How does a binder grip a surface where oily side chains lie right beside charged ones? This site on the enamine deaminase RidA from Emticicia is mostly helical, mixing leucine, valine and phenylalanine with acids, lysines and exposed backbone. Covering it displaces water, and any polar group buried along the way needs a new partner.

The target sequence: MITVQVSGSLQPAGHYAHAVVSNGLVFTSGILPIKIKTSEKLPVESGIEEQAAVVFDNLKQILAEAGSDATKVVKTTVYITDGNHWGVVNQLYATFFGNHKPARSIIPVKELHFGYQIELEAVAEL

The starting design, an 84-residue minibinder that meets the site with its first two helices: SNNFTGLGSFNRYLRQNYKDAIKKAKSLIAAFRKTGEEKYLIEGNQILRALVALAKFLGEEEIEKEGKALLAEVNALLFKYFPQ

Structure prediction before any mutation:
């Protein structure tokens, strides 16, 4: 088992790694709209597009650090706090993954940490 | 394979996805001009908002600029023909 931290990033504030590699699979932690290199938190009033874009940029960086990429993602779980955001989140997701279609769940939740509107976790192959 | 090789290949993959999104948005604008149906502008708006946000945070300046121009066009059409 190998723990993953994006090179040049600050240590996570909580007790978690950015990802764990085990048995040829990458398991990311829940990814919030907090820039992974700088720990800069987007304001919670930022639009859903900006929040989601930061989440996907973080995913790109975590996967690259682990030796993987988005074309090797097999499962995603996307948590949203407002069902009306489904359409733009779906389009941002589709643009990011392109022709690759991971197994996906989009799950409405009441609330996310810090009041954010989106969180994502993923499982990928090496 | 090393991270430099894999990261460069993935950046090319993402750049093609952005170009495909731009092409789709242009086709939706054309479909609106042919049919007058609002749904094409709504879908174009969503694609372009997503594209612009991704391009901005992933550092694709020229793609971001083109997306913003198309988004401005779509929004102007929505305002002109379907004001809320």
């Amino acid at each position: 088992m190998i723990t993953v931290q994006v090179s040049g990033s600050l240590q996570p504030a909580g007790h978690y790694a950015h990802a764990v590699v085990s048995n040829g699979l990458v398991f990311t932690s829940g990814i919030l709209p907090i820039k992974i290199k700088t720990s800069e938190k987007l304001p919670v009033e930022s639009g859903i597009e900006e929040q989601a874009a930061v989440v996907f940029d973080n995913l790109k960086q975590i996967l690259a650090e682990a030796g993987s990429d988005a074309t090797k993602v097999v499962k995603t779980t996307v948590y949203i706090t407002d069902g009306n955001h489904w359409g733009v989140v779906n389009q941002l997701y589709a643009t990011f993954f392109g022709n690759h279609k991971p197994a996906r769940s989009i799950i409405p939740v009441k609330e996310l940490h810090f009041g954010y509107q989106i969180e994502l976790e993923a499982v990928a192959e090496l | 394979s090393n991270n430099f090789t894999g990261l460069g290949s993935f950046n090319r993959y993402l750049r093609q996805n952005y170009k495909d999104a731009i092409k789709k948005a242009k086709s939706l604008i054309a479909a609106f001009r042919k049919t007058g149906e609002e749904k094409y502008l709504i879908e174009g708006n969503q694609i372009l908002r997503a594209l612009v946000a991704l391009a901005k945070f992933l550092g694709e300046e020229e793609i971001e600029k083109e997306g913003k121009a198309l988004l401005a066009e779509v929004n102007a059409l929505l305002f002109k023909y379907f004001p809320q």

All structures and binding changes described here are a computational model's predictions, not laboratory observations. Each round compares a variant with the reference, the best design so far.

Round 1. The binder's R49, on helix 2, forms a salt bridge with the target's E49. So if I introduce R49Y, does predicted binding go down?

Result: Yes, it drops, and the start remains the reference. The variant cannot be placed on the target with confidence, so its contacts are unknown. A likely cause is that neutral tyrosine cannot replace the charge pairing.

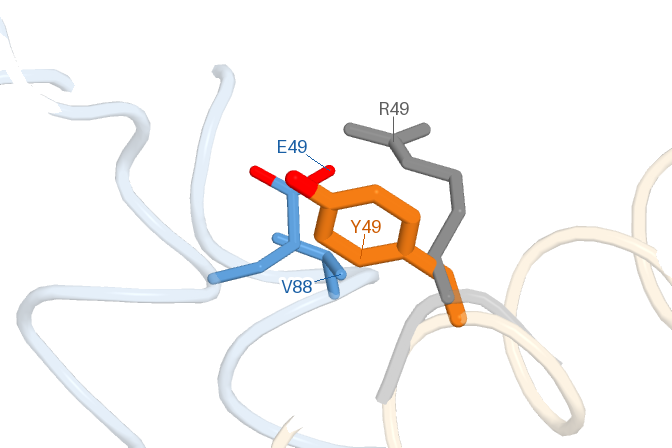
R49Y overlaid on the earlier design's pose, with the old side chain gray, the new one orange and target residues E49 and V88 blue. Throughout, dashed lines are the polar contacts of just the one model drawn; the text goes by what most predictions agree on, which may be fewer bonds.

Round 2. On helix 1, the binder's N11 hydrogen-bonds to the target's K60. Could N11E weaken the interaction?

Result: Unlikely; it is predicted to stay similar, and N11 is retained. Glutamate forms a salt bridge with the same lysine, while binder L54 shifts from target F96 to F56. The added attraction may be offset by the cost of pulling water away from the charges.

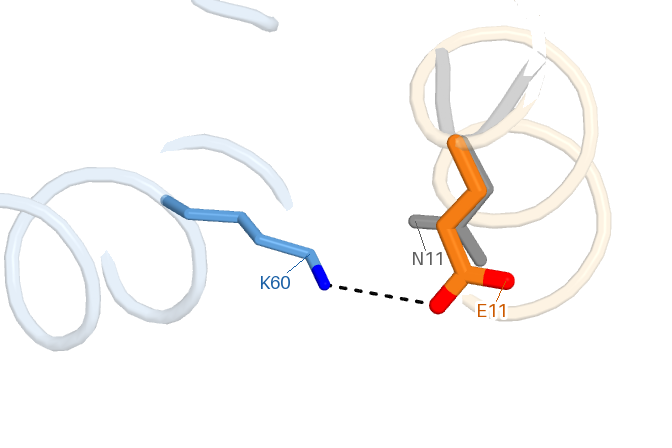
N11E beside the target's K60.

Round 3. The binder's F57, on helix 2, rests against the target's K35, E50, A53 and V54. Is F57R predicted to improve on the reference?

Result: No, it is a step backward, and F57 stays. No reliable arrangement of the complex emerges. Alanine and valine offer a nonpolar surface that probably suits an aromatic ring better than a flexible, charged arginine, which target K35 might also repel.

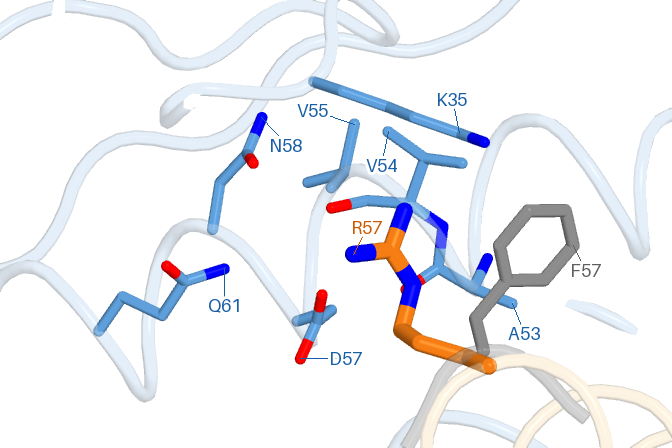
F57R overlaid on the earlier pose, among target residues including K35, A53, V54 and D57.

Round 4. On the binder's helix 2, I47 lies against target Q91, and L58 against target D57 and K60. Does I47L/L58E strengthen the binder's hold?

Result: Yes, predicted binding strengthens greatly, and this variant becomes the reference. L47 still meets Q91, while E58 makes a salt bridge with K60 despite sitting near the like-charged D57. Binder F4 gains contact with target D69 and T71, binder F57 trades target E50 for D57, and binder L54 loses target F96. Putting a charge in place of leucine among charged neighbours is a plausible benefit, but the two replacements arrive together, so neither can claim the credit alone.

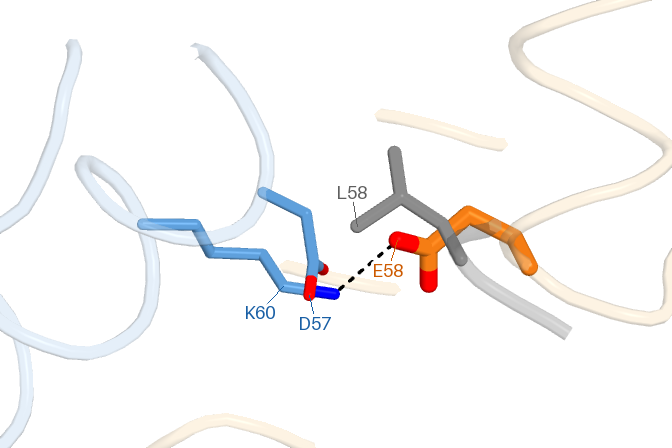
L58E with the target's D57 and K60.

Round 5. The binder's A50, on helix 2, sits against the target's Q91 and L92. Hypothetically, would A50G make binding worse or better?

Result: Better, by prediction, and G50 joins the reference. Glycine only grazes target V88 and L92. Binder Q46 now reaches V88, although binder N17 loses its hydrogen bond to the backbone of target T95. Glycine usually destabilizes a helix, so the gain suggests that removing the methyl group lets the two surfaces settle together more comfortably.

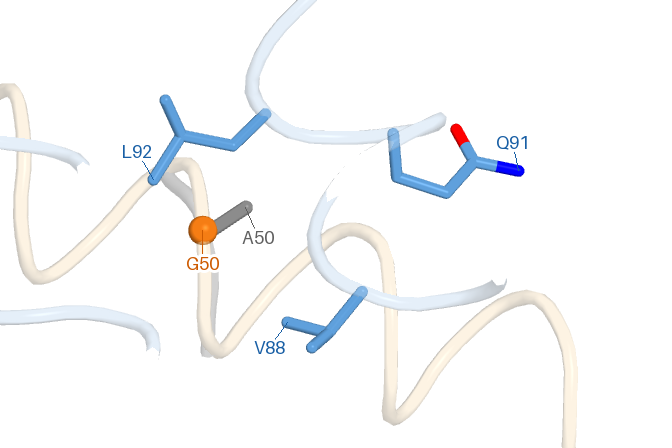
A50G facing the target's V88, Q91 and L92.

Round 6. In this reference, the binder's R49 lies along target E49 and V88 and keeps its salt bridge to E49. So if I introduce R49Y here, does computed binding go down?

Result: Yes, it drops sharply, and R49 is kept. The model again finds no trustworthy placement. The gains made elsewhere apparently cannot compensate for losing this arginine.

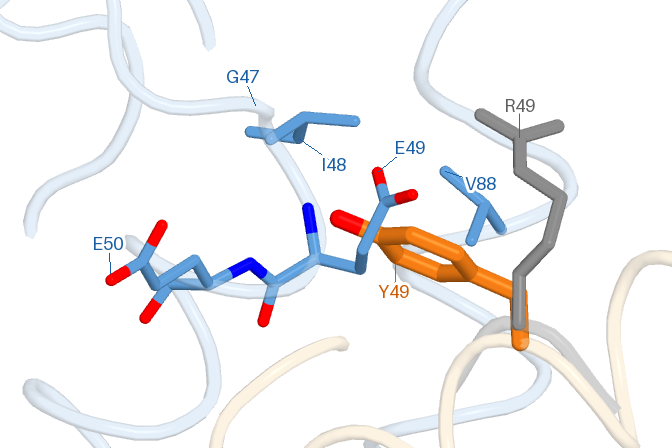
R49Y overlaid on the earlier pose, near target residues including I48, E49, E50 and V88.

Round 7. On helix 1, the binder's F10 nestles against the target's K60, D69 and A70. Could F10Y weaken the interaction?

Result: Unlikely; binding is expected to stay much the same, and the reference keeps F10. Tyrosine preserves those contacts, reaches target A64 and hydrogen-bonds to the backbone of A70. Other contacts shuffle, with binder L7 losing target K60 and A64, so gains and losses may cancel. Either aromatic ring seems to fit.

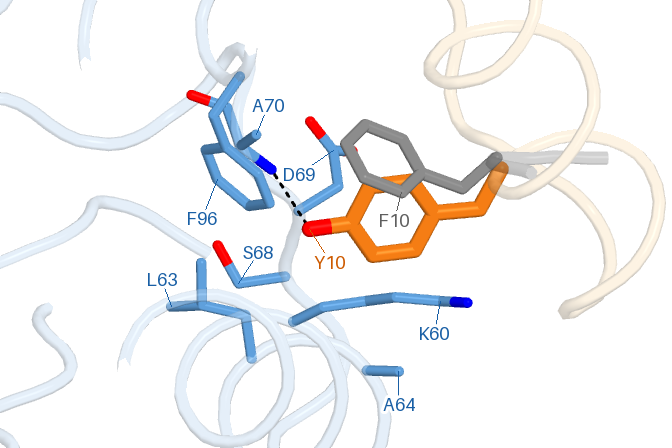
F10Y among target residues including K60, A64, D69 and A70.

Round 8. The binder's L7, also on helix 1, touches the target's K60 and A64. Is the L7E variant predicted to be an improvement on the reference?

Result: No, it is roughly equal, and L7 remains. Glutamate finds no lasting partner on the target, while binder L14 picks up contact with K60. The leucine's contribution appears to be small or easily covered by a neighbour.

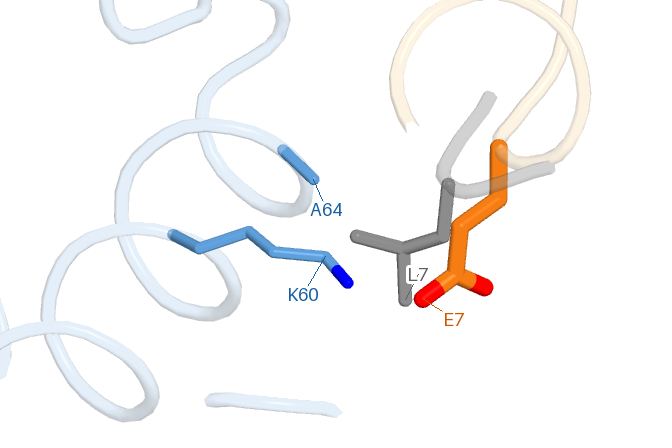
L7E with the target's K60 and A64.

Round 9. The binder's R49 pairs its charge with target E49 and also leans on target V88. Does R49N strengthen the binder's hold?

Result: No, predicted binding gets much weaker, and the reference is unchanged. The variant's position on the target is uncertain. Asparagine is polar but short and neutral, so, taken with tyrosine, it suggests that hydrogen-bonding ability cannot stand in for arginine's charge and reach.

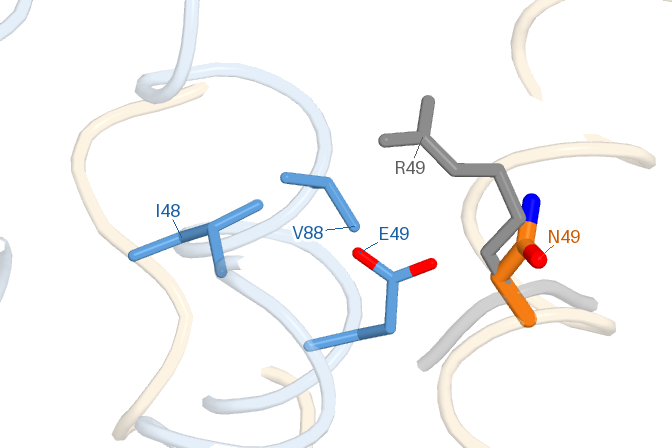
R49N overlaid on the earlier pose, with the target's I48, E49 and V88.

Round 10. The binder's Y18, on helix 1, lies against the target's T95. Would Y18M make binding worse or better?

Result: Better, according to the model, and M18 is carried forward. Methionine only brushes T95, so its own contacts do not explain the gain. Elsewhere, binder F10 exchanges target D69 for T71 and F96, binder Y13 gains packing against target F97, and binder L54 loses target A53. Removing the bulky ring may let helix 1 seat itself better.

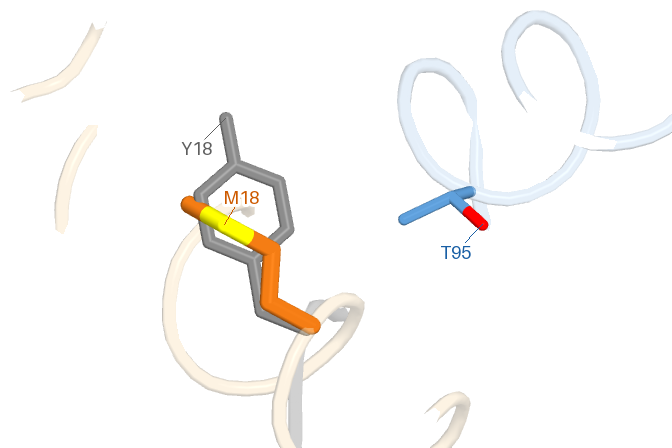
Y18M beside the target's T95.

Round 11. The binder's N3, on helix 1, has no steady partner on the target, while its R49 rests on target E49 and forms the salt bridge. So if I introduce N3E/R49Y, does predicted binding go down?

Result: Yes, it falls steeply, and neither replacement is kept. The modelled complex is too uncertain to read contacts from. Losing arginine is the likelier cause, given the earlier rounds, but the effect of N3E is not isolated.

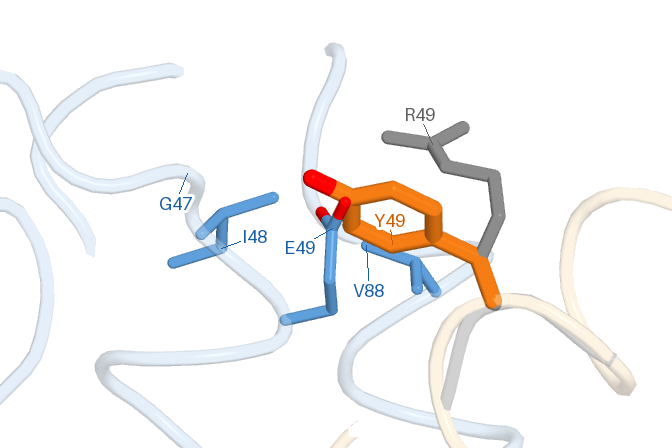
R49Y overlaid on the earlier pose, with the target's G47, I48, E49 and V88.

Round 12. On helix 1, the binder's A21 makes only glancing contact with the target's T95. Could A21L weaken the interaction?

Result: Yes, it is predicted to weaken it greatly, so A21 stays. Leucine does press against T95, but binder N17, a helical turn away, loses its hydrogen bond to the backbone of target F96. The branched, oily side chain may nudge the helix out of position for that bond.

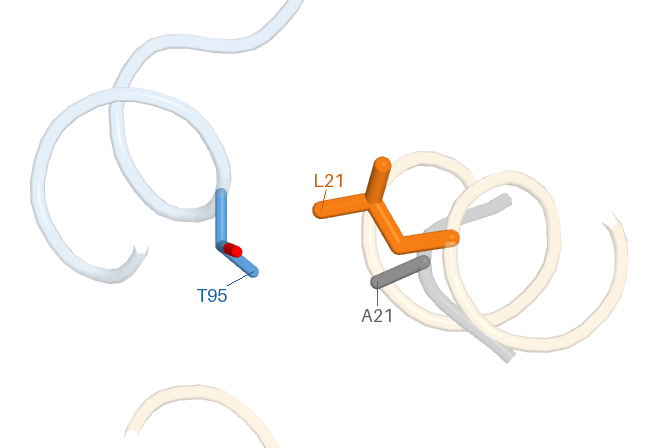
A21L next to the target's T95.

Round 13. The binder's N17, on helix 1, hydrogen-bonds to the backbone of target T95 and F96 and sits against G98. Is N17Y predicted to improve on the reference?

Result: No, it is a large step backward, and N17 is retained. The model settles on no dependable binding geometry. A compact amide suits close contact with exposed backbone, and a tyrosine ring probably can neither fit that space nor reproduce both bonds.

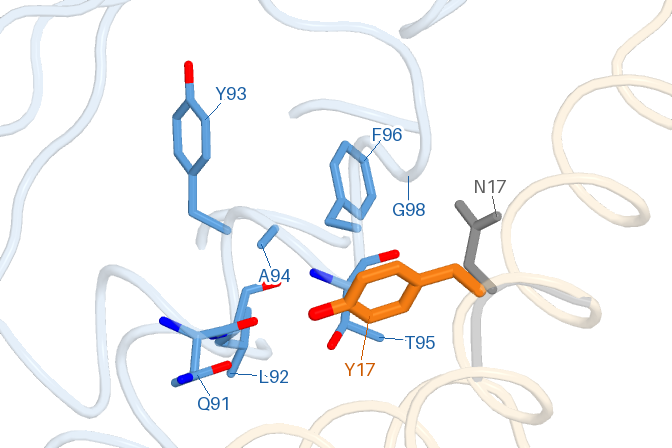
N17Y overlaid on the earlier pose, among target residues including T95, F96 and G98.

Round 14. The binder's L47, on helix 2, leans on the target's Q91. Does L47T strengthen the binder's hold?

Result: No, predicted binding stays roughly where it is, and L47 remains. Threonine hydrogen-bonds to Q91, as does binder K24. Glutamine offers both a carbon stem and a polar tip, so hydrogen bonding can apparently substitute for packing here.

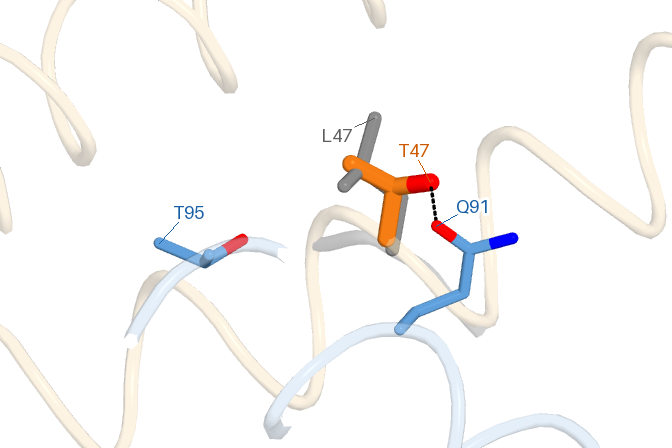
L47T with the target's Q91 and T95.

Round 15. The binder's A21 still just skims the target's T95. Hypothetically, would A21Q make binding worse or better?

Result: Neither, in the prediction, and alanine is kept. Glutamine lies against T95 and hydrogen-bonds to it, while binder L54 regains target A53. Size alone therefore seems not to explain the leucine result. A more flexible, polar side chain can apparently fit while leaving the bonds of binder N17 intact.

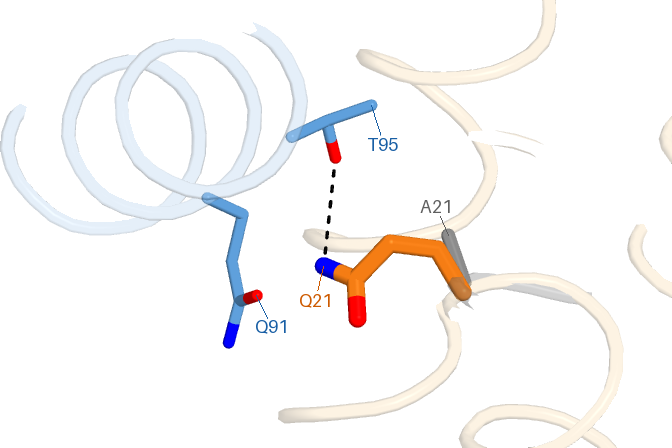
A21Q with the target's Q91 and T95.

Round 16. The binder's G50, on helix 2, lightly touches the target's E49, V88 and L92. So if I introduce G50Y, does computed binding go down?

Result: Yes, it drops a long way, and G50 stays. Tyrosine presses on E49 and L92, but binder N17 loses contact with target G98, and binder Q46 with target G87. The ring probably props the surfaces apart, which agrees with glycine outranking alanine here.

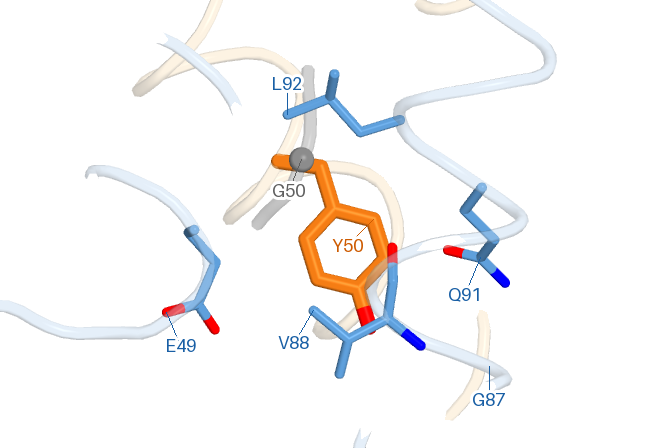
G50Y among the target's E49, G87, V88, Q91 and L92.

The best design overall carries Y18M/I47L/A50G/L58E. It is predicted to bind far better than the start, and its interface is modelled with confidence.

Its sequence: SNNFTGLGSFNRYLRQNMKDAIKKAKSLIAAFRKTGEEKYLIEGNQLLRGLVALAKFEGEEEIEKEGKALLAEVNALLFKYFPQ

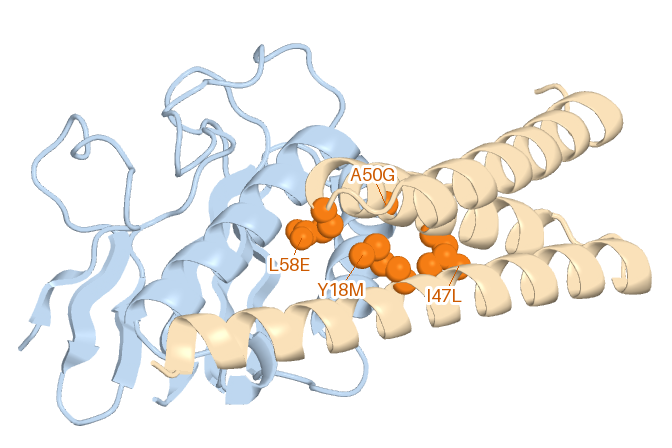
The whole final complex, with the target pale blue, the binder pale orange and the side chains that differ from the start as orange spheres.

What, then, does this target want from a binder? On helix 2, the predictions favor arginine at 49 to pair with target E49, phenylalanine at 57 to cover target A53 and V54, and glycine at 50 opposite target V88 and L92. They also favor L47 and E58 taken together, with the glutamate meeting target K60, though threonine serves about as well at 47. Binder L54 against target T95 and F96, and binder K56 paired with target E50, add to the modelled interface but are untested.

On helix 1, the predictions favor the small amide of N17 against the target's backbone, methionine over tyrosine at 18, and alanine or glutamine at 21. Phenylalanine and tyrosine both suit position 10, and positions 7 and 11 each accept glutamate without benefit. Binder Y13, also untested, hydrogen-bonds to the backbone of target F97 and N99.

The replacements to avoid, by these predictions, are neutral side chains such as tyrosine or asparagine at binder position 49, arginine at 57, a bulky ring at 17 or 50, and leucine at 21. An added contact is no guarantee of stronger predicted binding, and at positions 18 and 50 the favored side chain is the one that touches the target less.